# Design review: a nanobody against Elongator complex protein 6

The target is Elongator complex protein 6 from flowering plants (Mesangiospermae), possibly a single domain of it: MDNSRANLLEEAVGISKGGRVVVVEDCVETSGAFVLHHFLKRSLYPDTSDVVIFIAFAHPFSHYERILRKMGCNLTVHRKNHRFLFLDMLTLECPDRSVKETRQDGLFALYGEIEKAVEIYSSLEGSRTITIMIDDISLIEVAANGSSNHVLDFLHYCYTLKAKYGCSFVTLNHEDIYSSANMLPLILQPEYLADVIIKAEPLATGLASDVHGQLTVLNKGSVCDLGGSSSKVCNFHFRVKENIVDYFYPGTQT

The starting binder is a 121-residue nanobody: QVQLQESGGGLVQAGGSLRLSCAASGTISDLNLTGWYRQAPGKEREFVAAISGYGFTYYADSVKGRFTISRDNAKNTVYLQMNSLKPEDTAVYYCAVVNFGSRSSSIDAYWGQGTQVTVSS

This is the structural model for those sequences.
């Protein structure tokens, strides 16, 4: 299991016939951002015409461009050929003006731009998959002036695009950043709506030089669903390198 | 603000050809997507063809091989060459320019007034 496209993560996620909702969860000790980068590269493989709409609350374009280039994926080319749309949320809302205006209207406007983009790209050819990626859900709260309900409404509206256009979703959620019980819906609702939950966690003994953490993949309904579905849970270790990530089963250590 | 001037529509016999033009003025992003949609009576508007600011082309399956989209950046004009026309191609053809901001997440769409294409059998 050692080619550029096949690995333990891909096996755990499996094949999807239609739009799929994937949630990546992590914590401050163990970043799951590499999983988001994995799906970004996968969506932009040369043998497809698939499109990614990437909503960035966490980092500027140059950050992702640098990372993906080391992985052999040129995001600048994909922007030019309309396979990659980057919505930079770092610079859109109130950086230099009346900051008292951060509110629900910002997320409603963002949803409007996302739906507009989805409609445009779905209209270009009849057979492309559009994947919406969000980095990350916890930072949407800042854009919504701390309103959990507005963030949940926004996510719900975005998920309706799956039914209407067959869109897929990959979202990152920093599950340990939420400090109060009234913020639990920001973890639980995305998990409820997801088809696949991917959780990056530290090892019980912390990080080691040759193992960076573990992934747990909960796949709620795998694949060729002609009559049944079954949940599947996979757990394996990972090591992040400069341009790839190694995945391996725990039995190779201890 | 972008303003669009369409031309080239009309009546043509099946198997014939037409060339549509869409001249744009105003500020257009390098990351624009400019092209044509059409709407037949009683039907929803559908995509026909588009060309990016960098020359990448896109076609609906129903027109592939028959229609060719091109652009002249010096004139800021996009052309749709429509060959082997069929009665099913009869529609109002709308030019559209979509600006995808490079520093902004704003997506701005501008539409022409439409030009009638009628293909008689």
């Amino acid at each position: 299991m050692d080619n550029s496209r096949a690995n333990l993560l891909e096996e755990a996620v499996g094949i999807s016939k239609g739009g799929r909702v994937v949630v990546v969860e992590d914590c401050v000790e163990t970043s799951g951002a590499f999983v988001l980068h994995h799906f970004l590269k996968r969506s932009l493989y040369p043998d497809t015409s698939d499109v990614v709409i990437f909503i960035a609350f966490a980092h500027p374009f140059s950050h992702y461009e640098r990372i993906l280039r080391k992985m052999g994926c040129n995001l600048t080319v994909h922007r030019k050929n309309h396979r990659f749309l980057f919505l930079d949320m770092l610079t859109l809302e109130c950086p230099d003006r009346s900051v008292k205006e951060t509110r629900q209207d910002g997320l409603f406007a963002l949803y409007g731009e996302i739906e507009k983009a989805v409609e445009i790209y779905s209209s270009l050819e009849g057979s492309r998959t559009i994947t919406i990626m969000i980095d990350d859900i916890s930072l949407i709260e800042v854009a919504a002036n701390g309103s959990s309900n507005h963030v949940l409404d926004f996510l719900h509206y975005c998920y309706t695009l799956k039914a209407k256009y067959g869109c897929s979703f990959v979202t990152l959620n920093h599950e340990d950043i939420y400090s109060s019980a009234n913020m639990l819906p920001l973890i639980l609702q995305p998990e409820y709506l997801a088809d696949v939950i991917i959780k990056a966690e530290p090892l019980a003994t912390g990080l080691a030089s040759d193992v960076h953490g573990q992934l747990t993949v909960l796949n709620k309904g795998s694949v060729c669903d002609l009559g049944g579905s079954s949940s599947k849970v996979c757990n394996f270790h990972f090591r992040v390198k400069e341009n790839i990530v190694d995945y391996f089963y725990p039995g190779t250590q201890t | 603000q972008v303003q669009l001037q369409e031309s080239g529509g009309g009546l043509v016999q099946a198997g014939g050809s037409l060339r549509l033009s869409c001249a744009a003025s105003g500020t257009i992003s390098d990351l624009n997507l400019t092209g044509w949609y059409r709407q037949a009576p009683g039907k929803e508007r559908e995509f026909v063809a588009a060309i990016s600011g960098y020359g990448f082309t896109y076609y609906a399956d129903s027109v592939k091989g028959r229609f060719t989209i091109s652009r002249d950046n010096a004139k800021n004009t996009v052309y749709l060459q429509m060959n082997s026309l069929k009665p099913e191609d009869t529609a109002v053809y709308y030019c559209a320019v979509v600006n995808f901001g490079s520093r902004s997440s704003s997506i701005d769409a501008y539409w022409g007034q439409g030009t009638q294409v009628t293909v008689s059998s």

The site on the target joins a helix carrying R79, K80 and N81, the loop residue H82, a strand carrying L85, L87 and D88, and a helix running from E113 to L124. The starting binder meets the R79 to H82 stretch with CDR1 and CDR2, lays CDR3 across the strand and the second helix, and brings framework residues against the target's S123 and L124.

All structures and binding outcomes here are predicted by a model, not measured. Numbering is sequential along each chain and follows no antibody scheme. Each round makes substitutions in the parent, the best binder so far, and is judged against it.

## Round 1: L31D and S105I

In CDR1, L31 packs on the target's R79 and hydrogen bonds through its backbone to H82. In CDR3, S105 rests on the target's L87 and hydrogen bonds to the D88 backbone. Once L31D and S105I are made, the binder is predicted to grip more loosely than the parent.

D31 only grazes R79 and H82. I105 reaches the target's L87, M89, L92, L110 and E113, but isoleucine has no hydroxyl for D88. The extra packing apparently cannot repay these losses, and the parent stays.

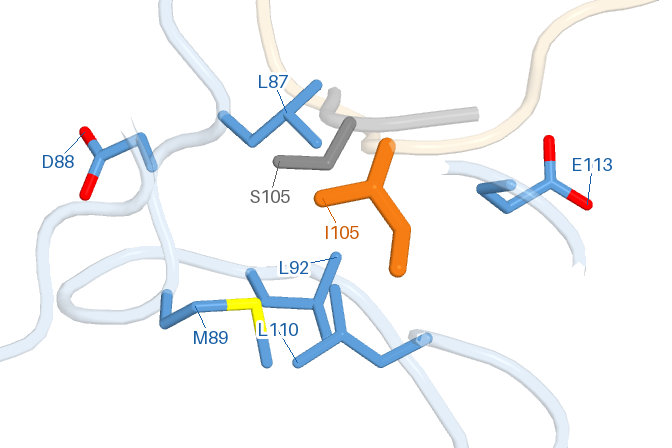
S105I near the target's L87, D88, M89, L92, L110 and E113, with the old side chain gray, the new one orange and target residues blue. Only one of the repeated predictions is pictured each time, with dashes for its possible hydrogen bonds; the text follows the consensus of the predictions, so the two can differ.

## Round 2: S106R and A109I

Both positions are in CDR3, where S106 brushes the target's E113 and A109 has no steady contact. The takeaway for S106R with A109I is that predicted binding improves.

R106 still only brushes E113, whereas I109 packs on the target's K116 and I120. Covering that nonpolar surface is the likelier explanation, though neither substitution is tested alone. Both are carried forward.

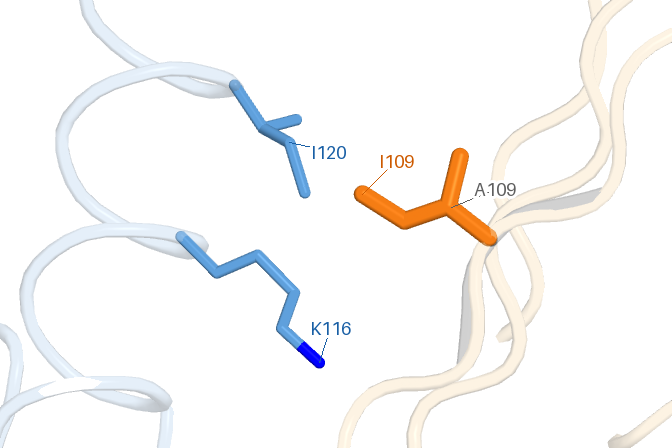
A109I beside the target's K116 and I120.

## Round 3: Y54T and I107E

Y54 in CDR2 lies against the target's K80. I107 in CDR3 packs on the target's K116 and A117, with backbone hydrogen bonds to E113 and K116. The Y54T, I107E form is predicted to grip far less tightly.

The model cannot place this variant reliably, so there are no contacts to read. A carboxylate in a nonpolar seat near E113 is a plausible cause, but Y54T may contribute. Neither is kept.

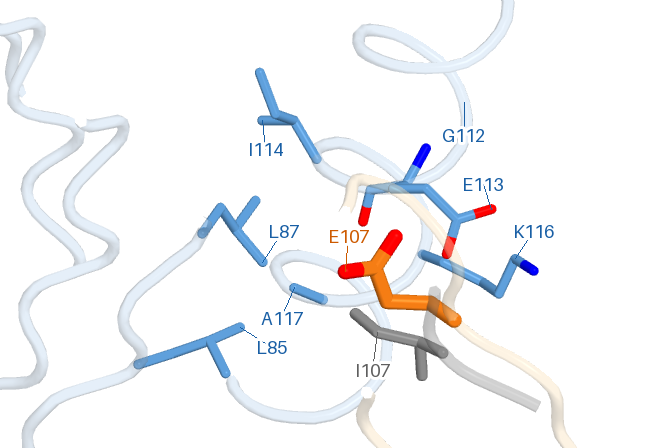
I107E laid onto the earlier design's pose, among target residues including E113, K116 and A117.

## Round 4: Y54F and S105R

Y54 contacts the target's K80, while S105 sits on L87 and bonds to the D88 backbone. With Y54F and S105R in place, the expected grip is far looser than the parent's.

Again no dependable pose emerges. Y54F removes only a hydroxyl, so suspicion falls on fitting a long, charged arginine where a serine sat. That remains an inference, and the pair is dropped.

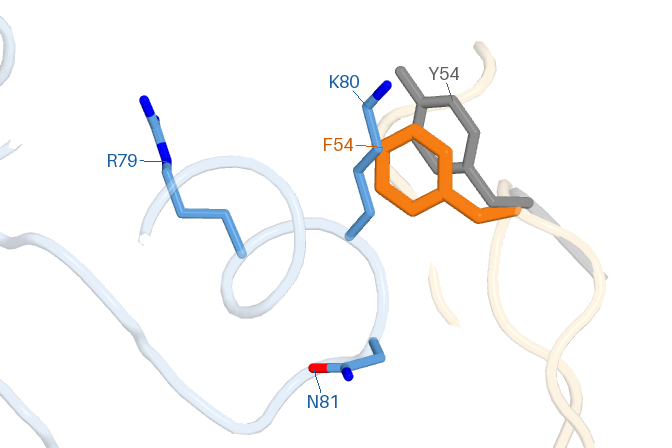
Y54F laid onto the earlier design's pose, near the target's R79, K80 and N81.

## Round 5: L31A and F100H

L31 contacts the target's R79 and H82, and F100 in CDR3 packs among the target's H82, L85 and Y121. For L31A with F100H, the takeaway is that computed binding deteriorates sharply.

The binder adopts a different pose, with both new residues against the target's Y192. Shortening one hydrophobic side chain and making another polar probably leaves too little to hold the original site. The parent stands.

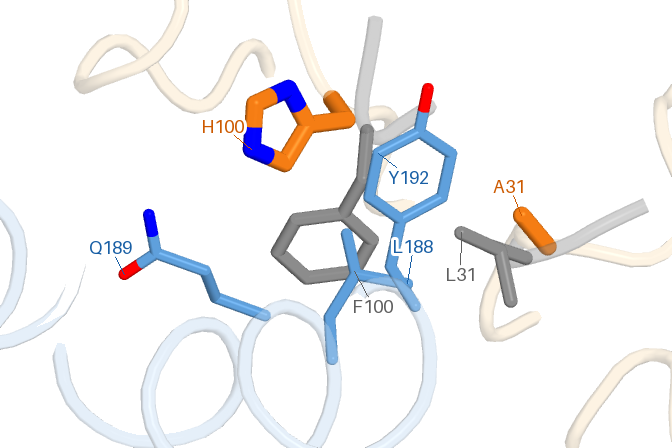
F100H and L31A near the target's L188, Q189 and Y192, with the old binder laid onto the new pose.

## Round 6: Y54D and V98I

Y54 rests on the target's K80, and V98 in CDR3 on the target's I120. The Y54D, V98I form is predicted to grip more tightly.

Both new residues keep the same partners, while framework Y37 loses its hydrogen bond to the target's S123. Aspartate may suit the positive charge around K80, although no salt bridge appears, and isoleucine may fill the space against I120 better. The credit cannot be divided, and both enter the parent.

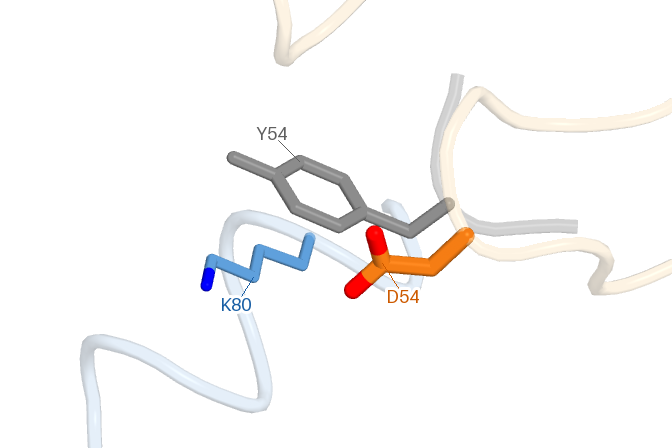
Y54D beside the target's K80.

## Round 7: I98M and S102D

I98 packs on the target's I120, and the backbone of S102 in CDR3 hydrogen bonds to the target's R79. Once I98M and S102D are made, the binder is expected to grip about as tightly as the parent.

M98 stays on I120, and D102 adds a salt bridge with R79 to the backbone bond. However, the binder's S105 loses its bond to the target's D88. Gains and losses may cancel, or an exposed salt bridge may be worth little. The parent is retained.

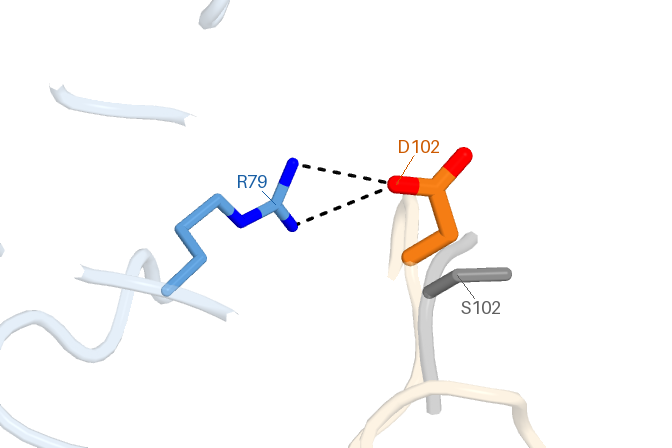
S102D beside the target's R79.

## Round 8: F100L and S105H

In the current parent, F100 touches the target's H82, L85, I120 and Y121, and S105 holds L87 and D88. The takeaway for F100L with S105H is that modelled binding deteriorates.

L100 keeps H82 and L85 but no longer reaches I120 or Y121. H105 trades the serine's contacts for packing on the target's M89. Leucine seems too small to span its site and histidine too bulky for the serine's place. Neither advances.

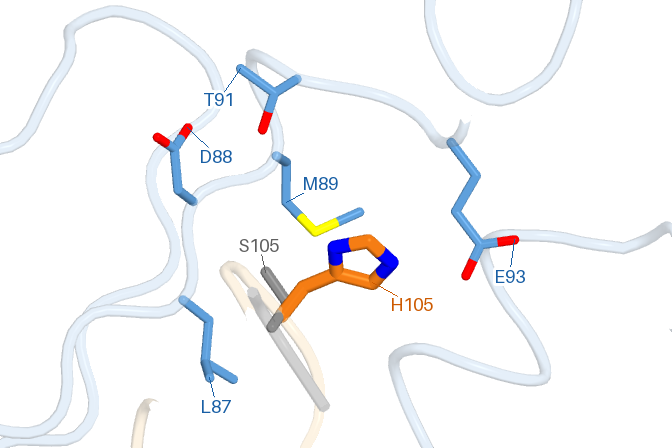
S105H near the target's L87, D88, M89, T91 and E93.

## Round 9: R103G and R106T

Of these CDR3 arginines, R103 has no consistent target contact and R106 only skims the target's E113. The R103G, R106T form is predicted to grip about as tightly as the parent.

G103 grazes the target's T91 and T106 skims E113. The binder's F100 loses the target's I120, and S105 its bond to D88, without evident cost. Neither arginine looks essential, which points further toward A109I as the useful change in round 2. The parent is unchanged.

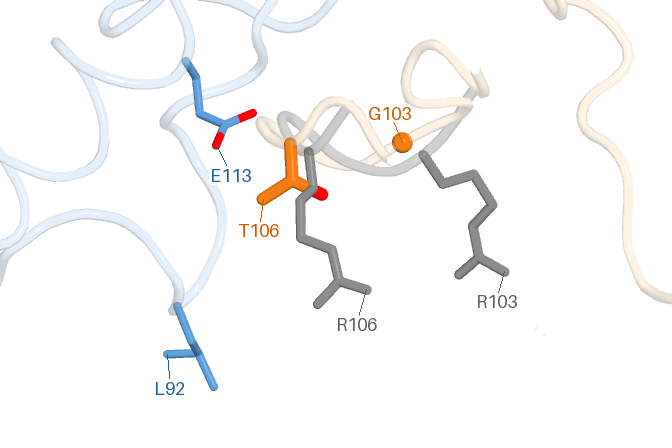
R106T and R103G near the target's L92 and E113.

## Round 10: N32G and I107M

The backbone of N32 in CDR1 hydrogen bonds to the target's H82, while I107 sits against the target's E113, K116 and A117. With N32G and I107M made, the predicted grip is far looser.

No trustworthy pose is found. Glycine could loosen CDR1, and flexible methionine may seat less well than branched isoleucine, but no contacts are available to test either idea. Both are discarded.

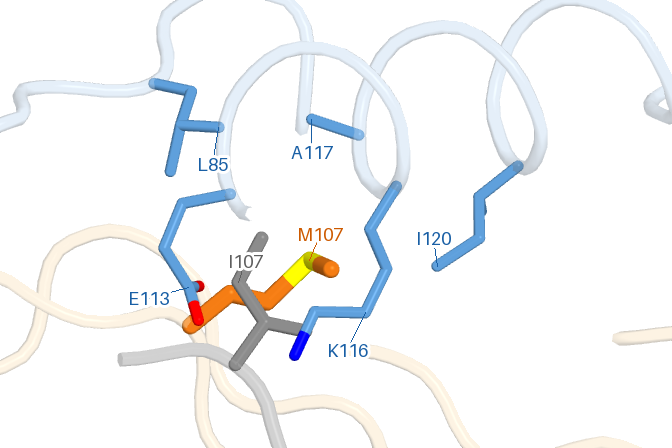
I107M among the target's L85, E113, K116, A117 and I120.

## Round 11: F56L and Y58P

In CDR2, F56 packs on the target's N81, and Y58 hydrogen bonds to the N81 backbone while resting on L124. For F56L with Y58P, the takeaway is that predicted binding deteriorates greatly.

L56 hardly reaches N81, and P58 makes no steady contact. Losing both rings and the tyrosine's hydrogen bond probably weakens this edge, and proline may also distort the binder's strand. The parent stays.

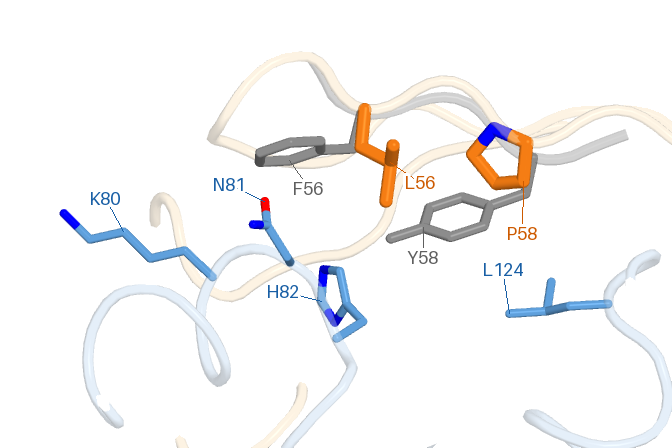
Y58P and F56L near the target's K80, N81, H82 and L124.

## Round 12: R103H and I107V

R103 has no lasting partner, whereas I107 packs on the target's K116 and A117. The R103H, I107V form is predicted to grip less tightly.

H103 also finds no partner. V107 keeps the backbone bonds to the target's E113 and K116 but loses A117, and several contacts elsewhere come and go. Since position 103 tolerated glycine, the shorter side chain at 107 is the likelier cause. The pair is not kept.

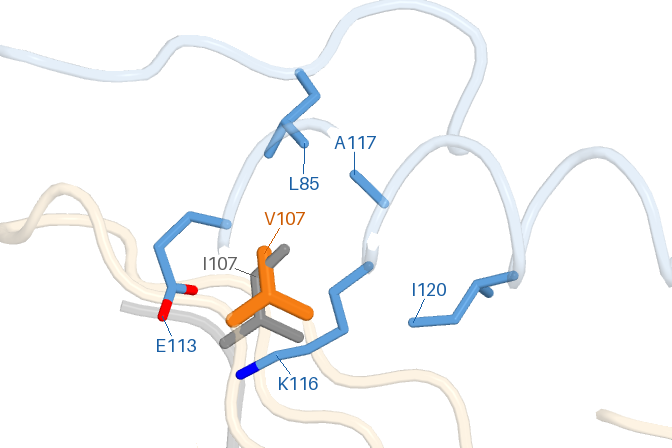
I107V among the target's L85, E113, K116, A117 and I120.

## Round 13: F56S and Y58S

F56 and Y58 together cover the target's N81 and L124. Once F56S and Y58S are made, the binder is expected to grip far more loosely than the parent.

S56 makes only a glancing contact with N81. S58 still touches L124 but does not bond to the N81 backbone. This echoes round 11 without a proline, suggesting that at least one of the aromatic side chains matters. The parent keeps both rings.

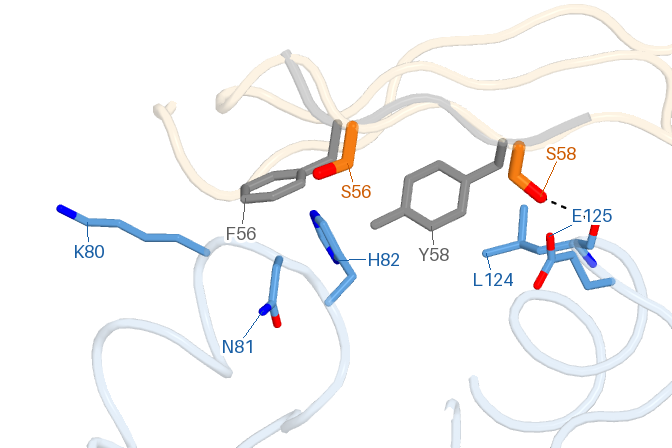
Y58S and F56S near the target's K80, N81, H82, L124 and E125.

## Round 14: L31V and L33N

In CDR1, L31 now packs on the target's R79 and K80, and L33 spans the target's H82 and L124. The takeaway for L31V with L33N is that computed binding deteriorates severely.

The binder takes a different pose, with V31 lacking steady contact and N33 against the target's L188. A polar amide probably substitutes poorly for leucine between H82 and L124, and the shorter valine may add to the loss. Neither is carried forward.

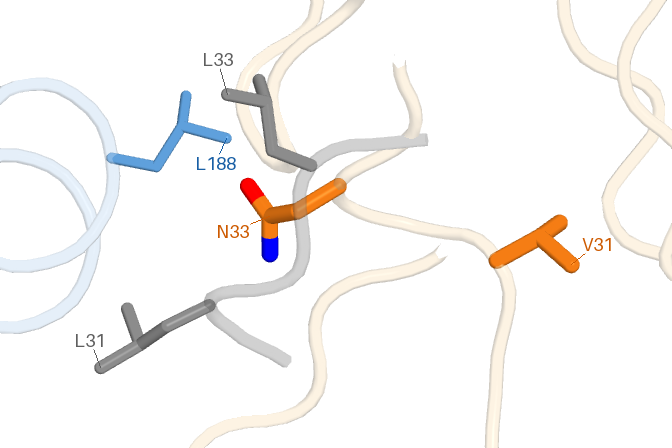
L33N and L31V with the target's L188, the old binder laid onto the new pose.

## Round 15: S52L and F100N

S52 in CDR2 lightly touches the target's K80 and H82, and F100 packs among H82, L85, I120 and Y121. The S52L, F100N form is predicted to grip far less tightly.

L52 packs on the target's N81 and H82. N100 keeps H82 and L85 and hydrogen bonds to the backbones of R79 and F84, but gives up I120 and Y121. The pose shifts, and the binder's L31, D54 and F56 lose contacts. New hydrogen bonds apparently cannot replace the ring, and leucine may crowd CDR2. The parent stands.

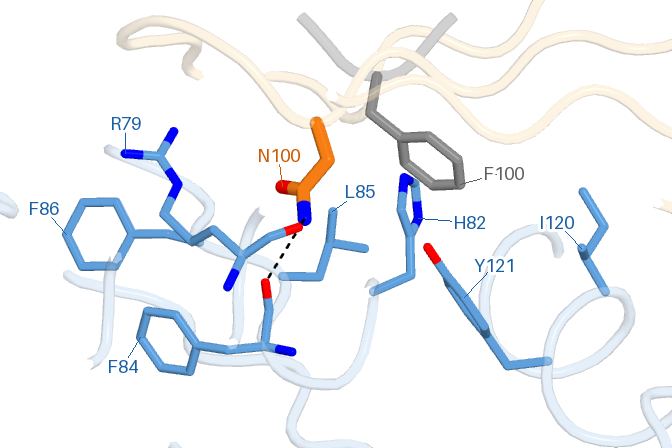
F100N among target residues including R79, H82, F84, L85, I120 and Y121.

## Round 16: L31D and S52T

L31 lies against the target's R79 and K80, and S52 just reaches K80 and H82. With L31D and S52T made, the modelled grip is looser than the parent's.

T52 packs on H82, but D31 only grazes K80 and H82, and the binder's D54, F100 and S105 each lose a contact. As in round 1, aspartate gains no salt bridge, suggesting that position 31 is better used to pack against the target's basic side chains. Both are dropped.

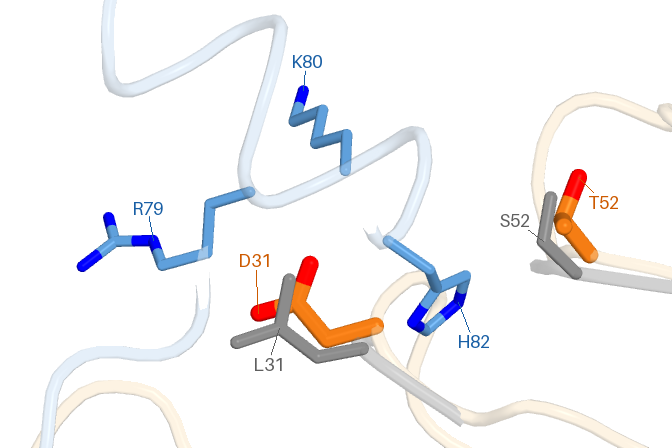
L31D and S52T near the target's R79, K80 and H82.

## Round 17: N32Y and L33F

N32 bonds through its backbone to the target's H82, and L33 packs on H82 and L124. For N32Y with L33F, the takeaway is that predicted binding deteriorates markedly.

The model settles on no reliable pose. Adjacent aromatic rings may overcrowd the space around H82, though no contacts confirm this. The parent is retained.

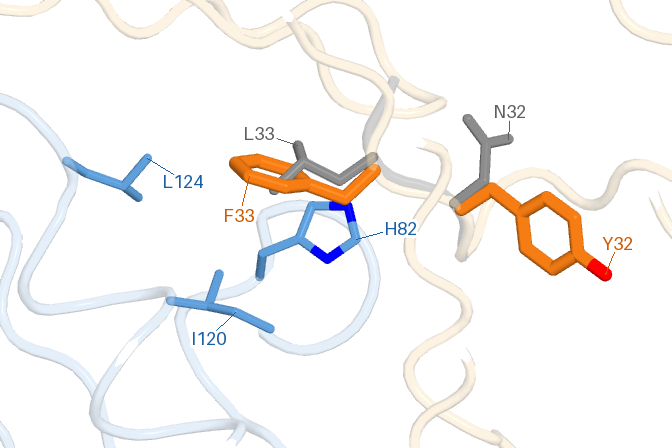
L33F and N32Y near the target's H82, I120 and L124.

## The best design

The best design is the round 6 parent, which carries Y54D, V98I, S106R and A109I: QVQLQESGGGLVQAGGSLRLSCAASGTISDLNLTGWYRQAPGKEREFVAAISGDGFTYYADSVKGRFTISRDNAKNTVYLQMNSLKPEDTAVYYCAVINFGSRSSRIDIYWGQGTQVTVSS

It is predicted to bind far better than the starting nanobody, and the model is confident in its interface.

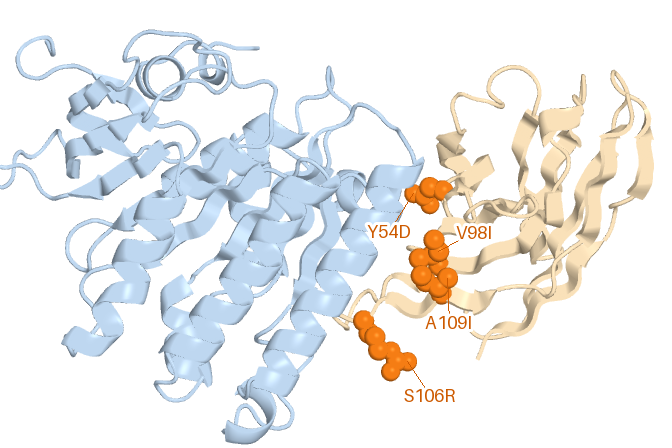
The whole final complex, with the target pale blue, the binder pale orange and side chains that differ from the start as orange spheres.

## What this target wants from a binder

The predictions favor closely fitted hydrophobic side chains around the target's H82 and along its E113 to L124 helix. Because substitutions came in pairs, the preference at any one position is an inference.

In CDR3, they favor the ring of F100 across the target's H82, L85, I120 and Y121, and I107 on K116 and A117. Isoleucine or methionine at 98 suits the target's I120, and isoleucine at 109 adds packing on K116. Position 105 does best as serine, against the target's L87 and D88. Every larger replacement there accompanies a predicted loss, although losing its hydrogen bond alone need not be costly.

In CDR1, the predictions favor L31 on the target's R79 and K80, N32 with its backbone bond to H82, and L33 between H82 and L124. In CDR2, they favor a small residue at 52, aspartate at 54 beside the target's K80, and the aromatic F56 and Y58 over N81 and L124. Framework F47 also covers the target's S123 and L124 but is never varied.

Binder positions 102, 103 and 106 appear tolerant and offer room to explore. The changes to avoid are shrinking the main hydrophobic side chains or making them polar, adding bulk at 32 and 33 together, and giving up established packing for a charge or hydrogen bond.